We started from an 84-residue minibinder that laid a helix and two strands against the copper resistance protein CopC from Methylocystaceae. Nothing was measured at the bench: every structure and every change in binding came from a model.

The target: MRQTVIVALLASLYGAGGAQAHASLDHAEPRVGNTVSPAPSTVTLWFTQNIEQAFTTIAVFNSAGARVDIGGTHVSTEESRAQVRLKACPPGVYRVRWRALSVDTHKTEGSFTFVVSP

The starting design: SERERHQEMALKAFLNLVKVVLQGLDPNKDYLFILTFVAFEPDGSSRFRVRVFELVDGKWKVLQVFRITIKGDDIRIDEIPVNQ

The binder's first strand paired with the target's N-terminal stretch, T4 to L10, and its fourth strand paired with target K107 to S111. The helix touched both that N-terminal stretch and a patch running from target L25 to V32. Each trial was compared with the incumbent, the best design so far.

Once L32K+E79D was in the sequence, predicted affinity was lower. The new lysine on the first strand still lay against target I6. On the fourth strand, the shorter aspartate kept its charge but lost the packing and side-chain hydrogen bond with target T113, suggesting that reach mattered there.

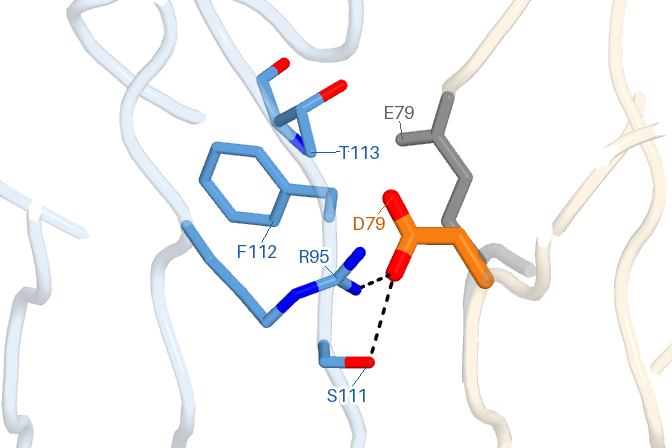
E79D with target R95, S111, F112 and T113, showing the old side chain in gray, the new in orange and the target's residues in blue. Only one of the repeated predictions is pictured each time, with dashes for its possible hydrogen bonds; some don't hold up in repeat predictions, and the text doesn't count them.

In silico, V20M+I77Y lowered affinity. On the helix, methionine kept target D26 and V32 but let go of L25. On the fourth strand, tyrosine preserved the backbone pairing and reached target S24 and W98, while binder N16 shifted from target L25 to S24. The new contacts apparently did not repay the rearrangement.

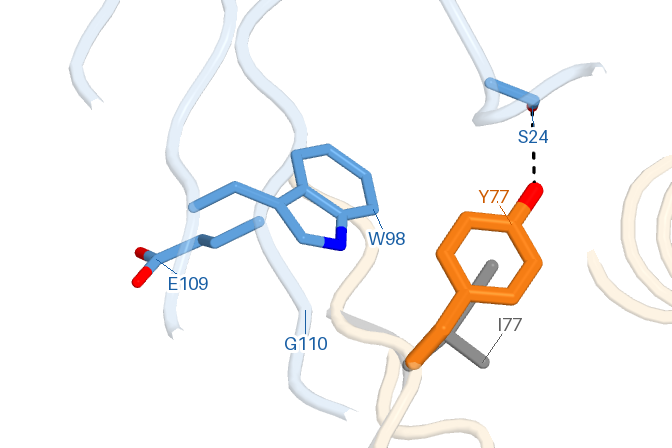
I77Y with target S24, W98, E109 and G110.

For the binder carrying I75K+E79N, modelled association was strongly disfavored, and the binder could not be placed reliably. Its I75 had rested on target H22 and T108. A charge may have been unwelcome there, and asparagine at 79 may have been too short, but the trial could not separate the two.

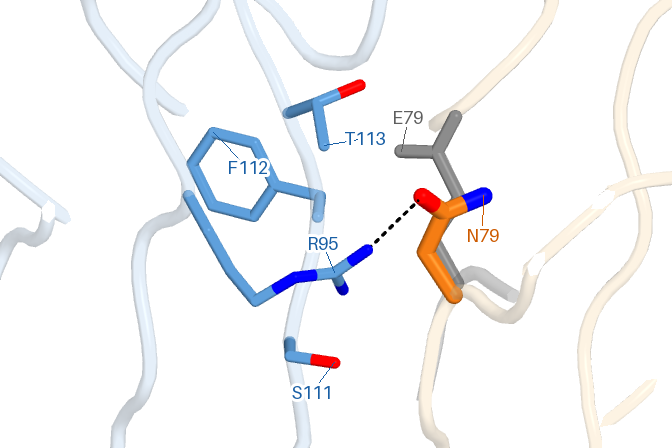
E79N with target R95, S111, F112 and T113.

Q23P+L32I sent predicted binding far down, leaving no trustworthy pose. Binder Q23 had packed against target H27 and hydrogen-bonded to target D26 and R31. Proline lacks glutamine's side-chain amide and strains a helix, which made it a likelier cause than the conservative swap at 32.

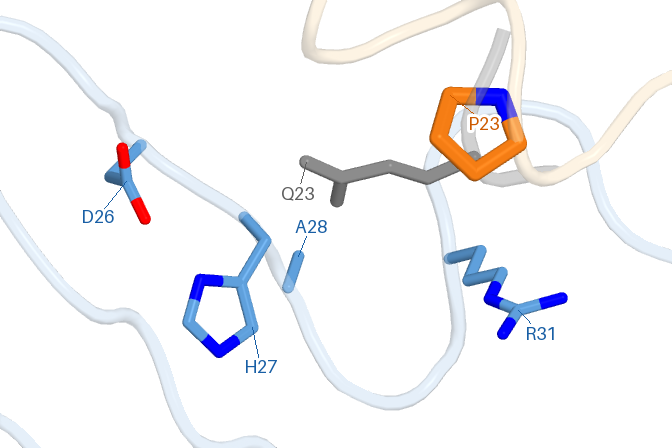
Q23P with target D26, H27, A28 and R31.

K12P+E79Q was predicted to preserve affinity, and the incumbent stayed. Helix position 12 gave up its hydrogen bond to the backbone of target G18 at no evident net cost. Glutamine at 79 kept the hydrogen bonds to target T113, so length and polarity seemed to count for more than charge.

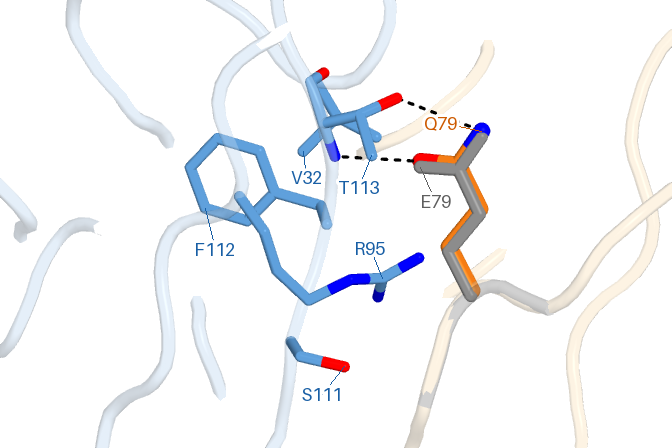
E79Q with target V32, R95, S111, F112 and T113.

The Q23M+D74E variant's engagement with the target faded in the model. Methionine still touched target H27 but could not replace glutamine's hydrogen bond to the backbone of target D26. On the fourth strand, the longer E74 stayed on target K107 while bringing its negative charge near target E109. Either could have hurt.

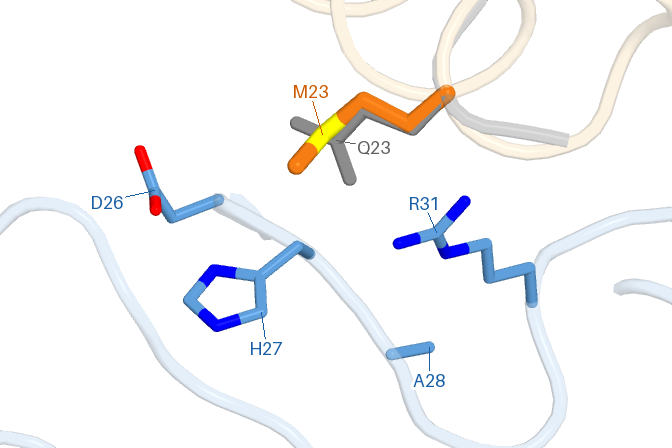
Q23M with target D26, H27, A28 and R31.

With L11Y+D30T in place, predicted affinity was higher, and this became the incumbent. The helix tyrosine kept leucine's contact with target L9, and the first-strand threonine stayed against target T4 without aspartate's hydrogen bond. Nearby, binder P27 gained backbone pairing with target Q3 as binder K29 lost its bond there. Threonine's preference for strands or tyrosine's broader surface may have helped, though neither was tested alone.

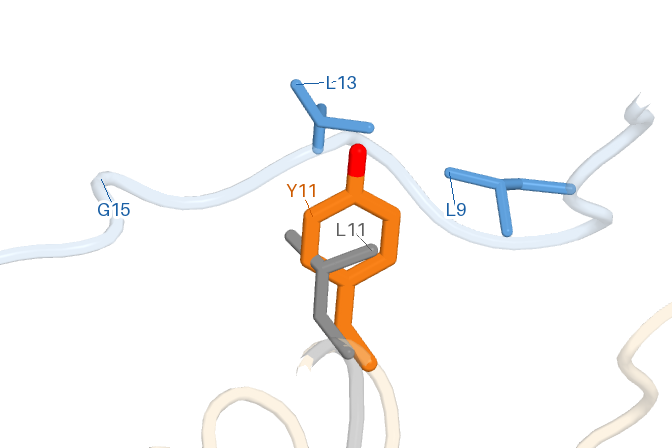
L11Y with target L9, L13 and G15.

By calculation, Y31V+E79I lowered affinity. Valine maintained the first strand's pairing but lost tyrosine's contact with target Q3. Isoleucine at 79 still packed against target F112 and T113, yet the hydrogen bonds to T113 and its backbone pairing with target S111 disappeared. Packing alone appeared a poor substitute.

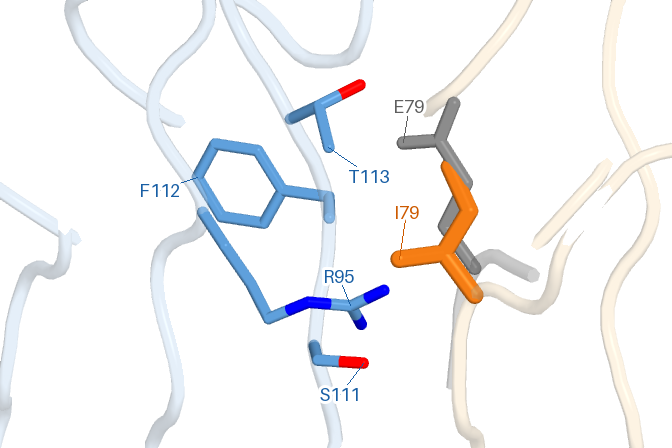
E79I with target R95, S111, F112 and T113.

For D73S+R76Q, computed association was disfavored relative to the incumbent. Serine, in the loop before the fourth strand, kept the backbone hydrogen bond to target H22 but lost contact with target H106. Glutamine stayed against target E109 without arginine's salt bridge. This trial alone could not say which loss mattered.

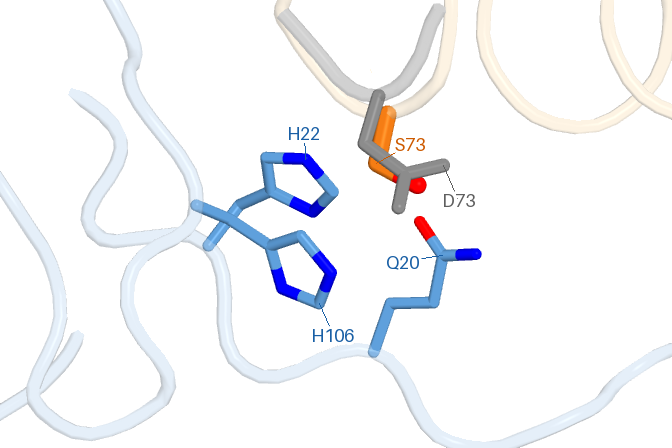
D73S with target Q20, H22 and H106.

Q23P+I75V put predicted binding far below the incumbent's. Proline lost target D26 and H27 and only grazed R31. The smaller valine held the strand pairing but no longer reached target H22 and T108. Both positions had now figured in repeated large drops, though never as single mutations.

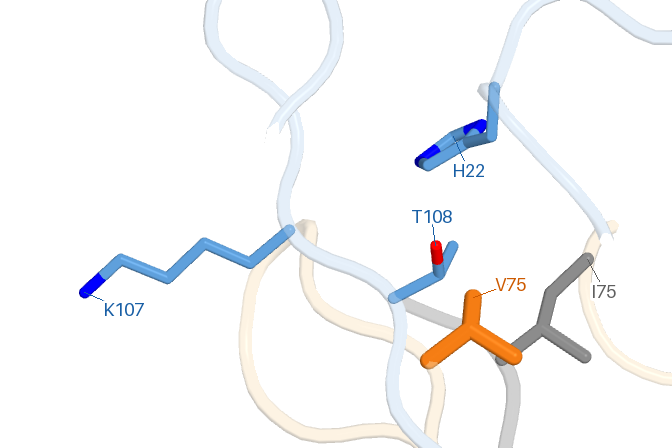
I75V with target H22, K107 and T108.

L32F+Q64F was predicted to enhance affinity, and both mutations were carried forward. Where leucine had covered target I6, phenylalanine spanned I6 and A8, neighbors on one face of that strand. On the binder's third strand, F64 settled against target G33, which glutamine had merely brushed. A glycine leaves its backbone exposed to a flat ring, so either mutation could plausibly have added useful surface.

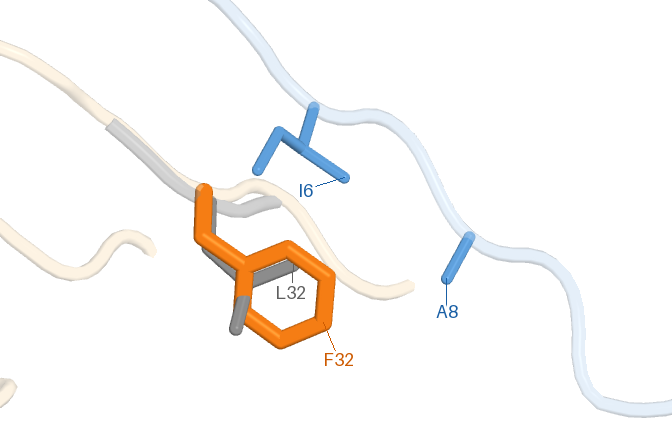
L32F with target I6 and A8.

The E4K+Q7N variant's modelled engagement remained steady, so the incumbent stood. Early in the helix, lysine skimmed target G15 where glutamate had made no lasting contact, and asparagine turned a faint touch on target L13 into a hydrogen bond to its backbone. Bonds to this probably flexible stretch may have been worth little.

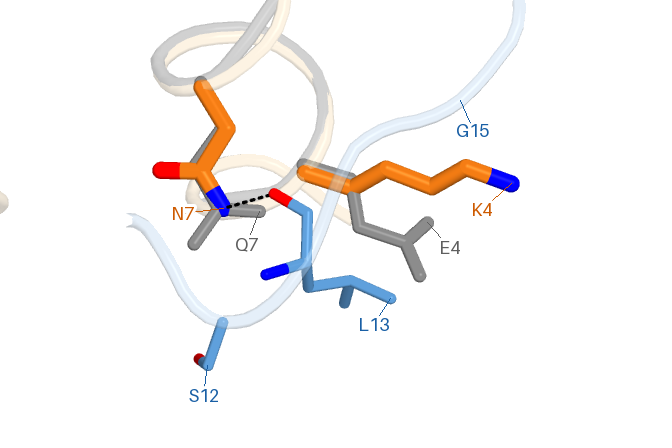
Q7N and E4K with target S12, L13 and G15.

Once K29R+E79V was introduced, expected affinity was lower. Arginine in the binder's loop stayed as loosely associated with target Q3 and T4 as lysine had been. Valine lost target T113 and its backbone pairing with S111, and binder D78 also lost its hydrogen bond to target S111. The resemblance to the isoleucine trial pointed toward position 79.

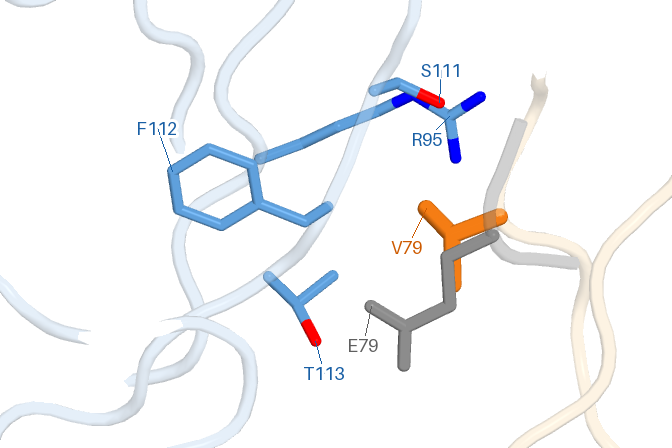
E79V with target R95, S111, F112 and T113.

In silico, Y31R+F32D left affinity about the same and was not kept. Binder position 31 lost its pairing with target I6 and position 32 lost target A8, while binder Y11 gained target V7. These contacts did not readily explain the tolerance, and it cautioned against crediting F32 alone for the earlier gain.

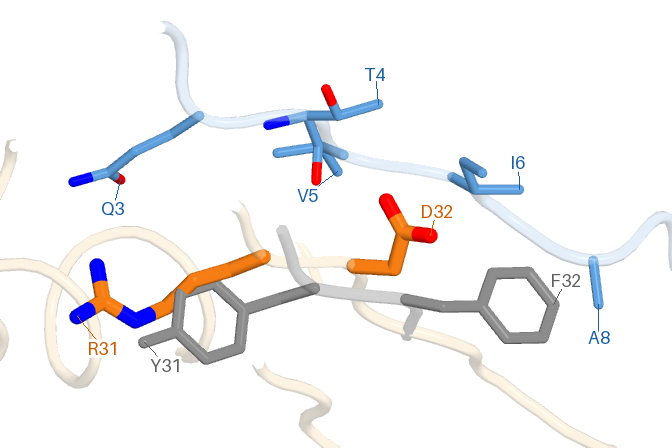
F32D and Y31R with target Q3, T4, V5, I6 and A8.

For the binder carrying E8H+R76G, predicted association was on par with the incumbent, which remained. Histidine on the helix found a hydrogen bond to the backbone of target Y14, where glutamate had made only glancing contacts nearby. Glycine removed the salt bridge to target E109, so that bridge was either dispensable or compensated.

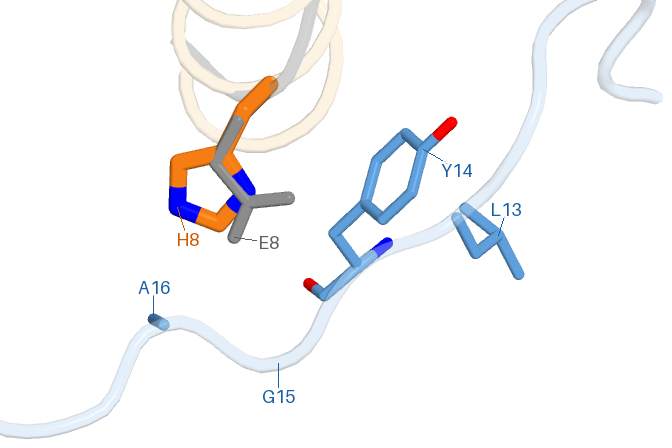
E8H with target L13, Y14, G15 and A16.

I34D+R67E moved computed binding up, giving a new incumbent. First-strand position 34 scarcely met target A8 before or after, and third-strand position 67 had no persistent target contact in either form. The binder became more negative, but the contacts did not explain the gain.

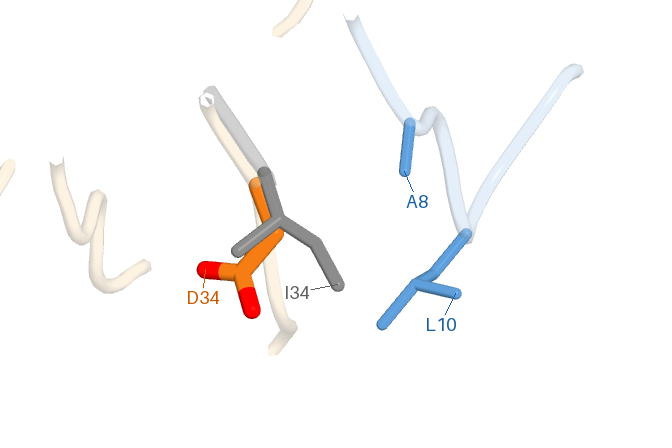
I34D with target A8 and L10.

P27N+R76L was predicted to preserve affinity and was not adopted. Binder loop position 27 remained at the fringe of target R2 and Q3. Leucine lay against target E109 without a salt bridge, again suggesting that the bridge was optional and casting suspicion on D73S in the earlier pair.

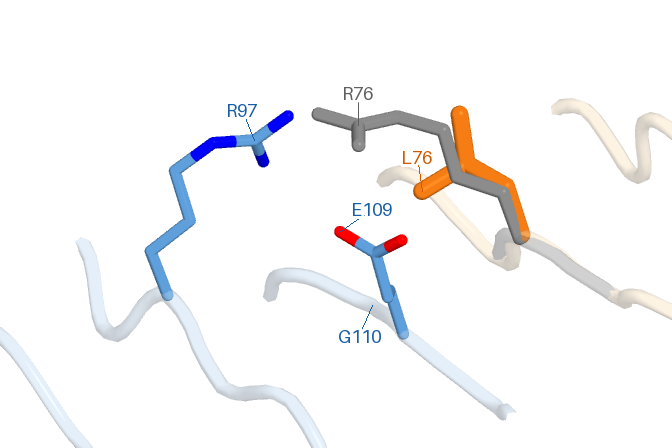
R76L with target R97, E109 and G110.

The best design overall therefore carried L11Y+D30T+L32F+I34D+Q64F+R67E, and it was predicted to bind far better than the start, with a confidently modelled interface.

Its sequence: SERERHQEMAYKAFLNLVKVVLQGLDPNKTYFFDLTFVAFEPDGSSRFRVRVFELVDGKWKVLFVFEITIKGDDIRIDEIPVNQ

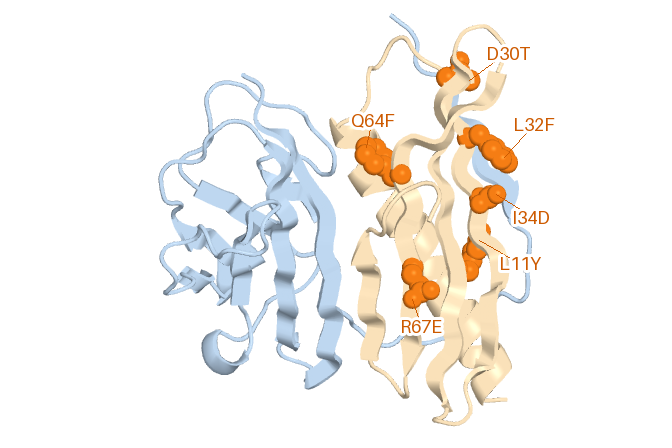
The final complex, with the target pale blue, the binder pale orange and the side chains that differ from the start as orange spheres.

So what did this target want? The predictions favored backbone pairing along two edges: binder Y31 and F33 with target T4 to A8, and binder I75, I77 and E79 with target K107 to S111. At binder position 79 they favored glutamate or glutamine, long and polar enough to hydrogen-bond to target T113. They also favored keeping the binder's Q23 for its bond to the target backbone, I75 as a hydrophobic contact for target H22, and probably V20 and D73. Gains came with aromatics at binder 11, 32 and 64, threonine at 30 and acids at 34 and 67, always in pairs, so individual credit remained uncertain.

Binder positions 4, 7, 8, 12, 27 and 76 looked tolerant. The changes to avoid, as far as these paired predictions could tell, were proline or methionine at 23, lysine or a smaller side chain at 75, a short or nonpolar one at 79, and perhaps a longer acid at 74, close to target E109.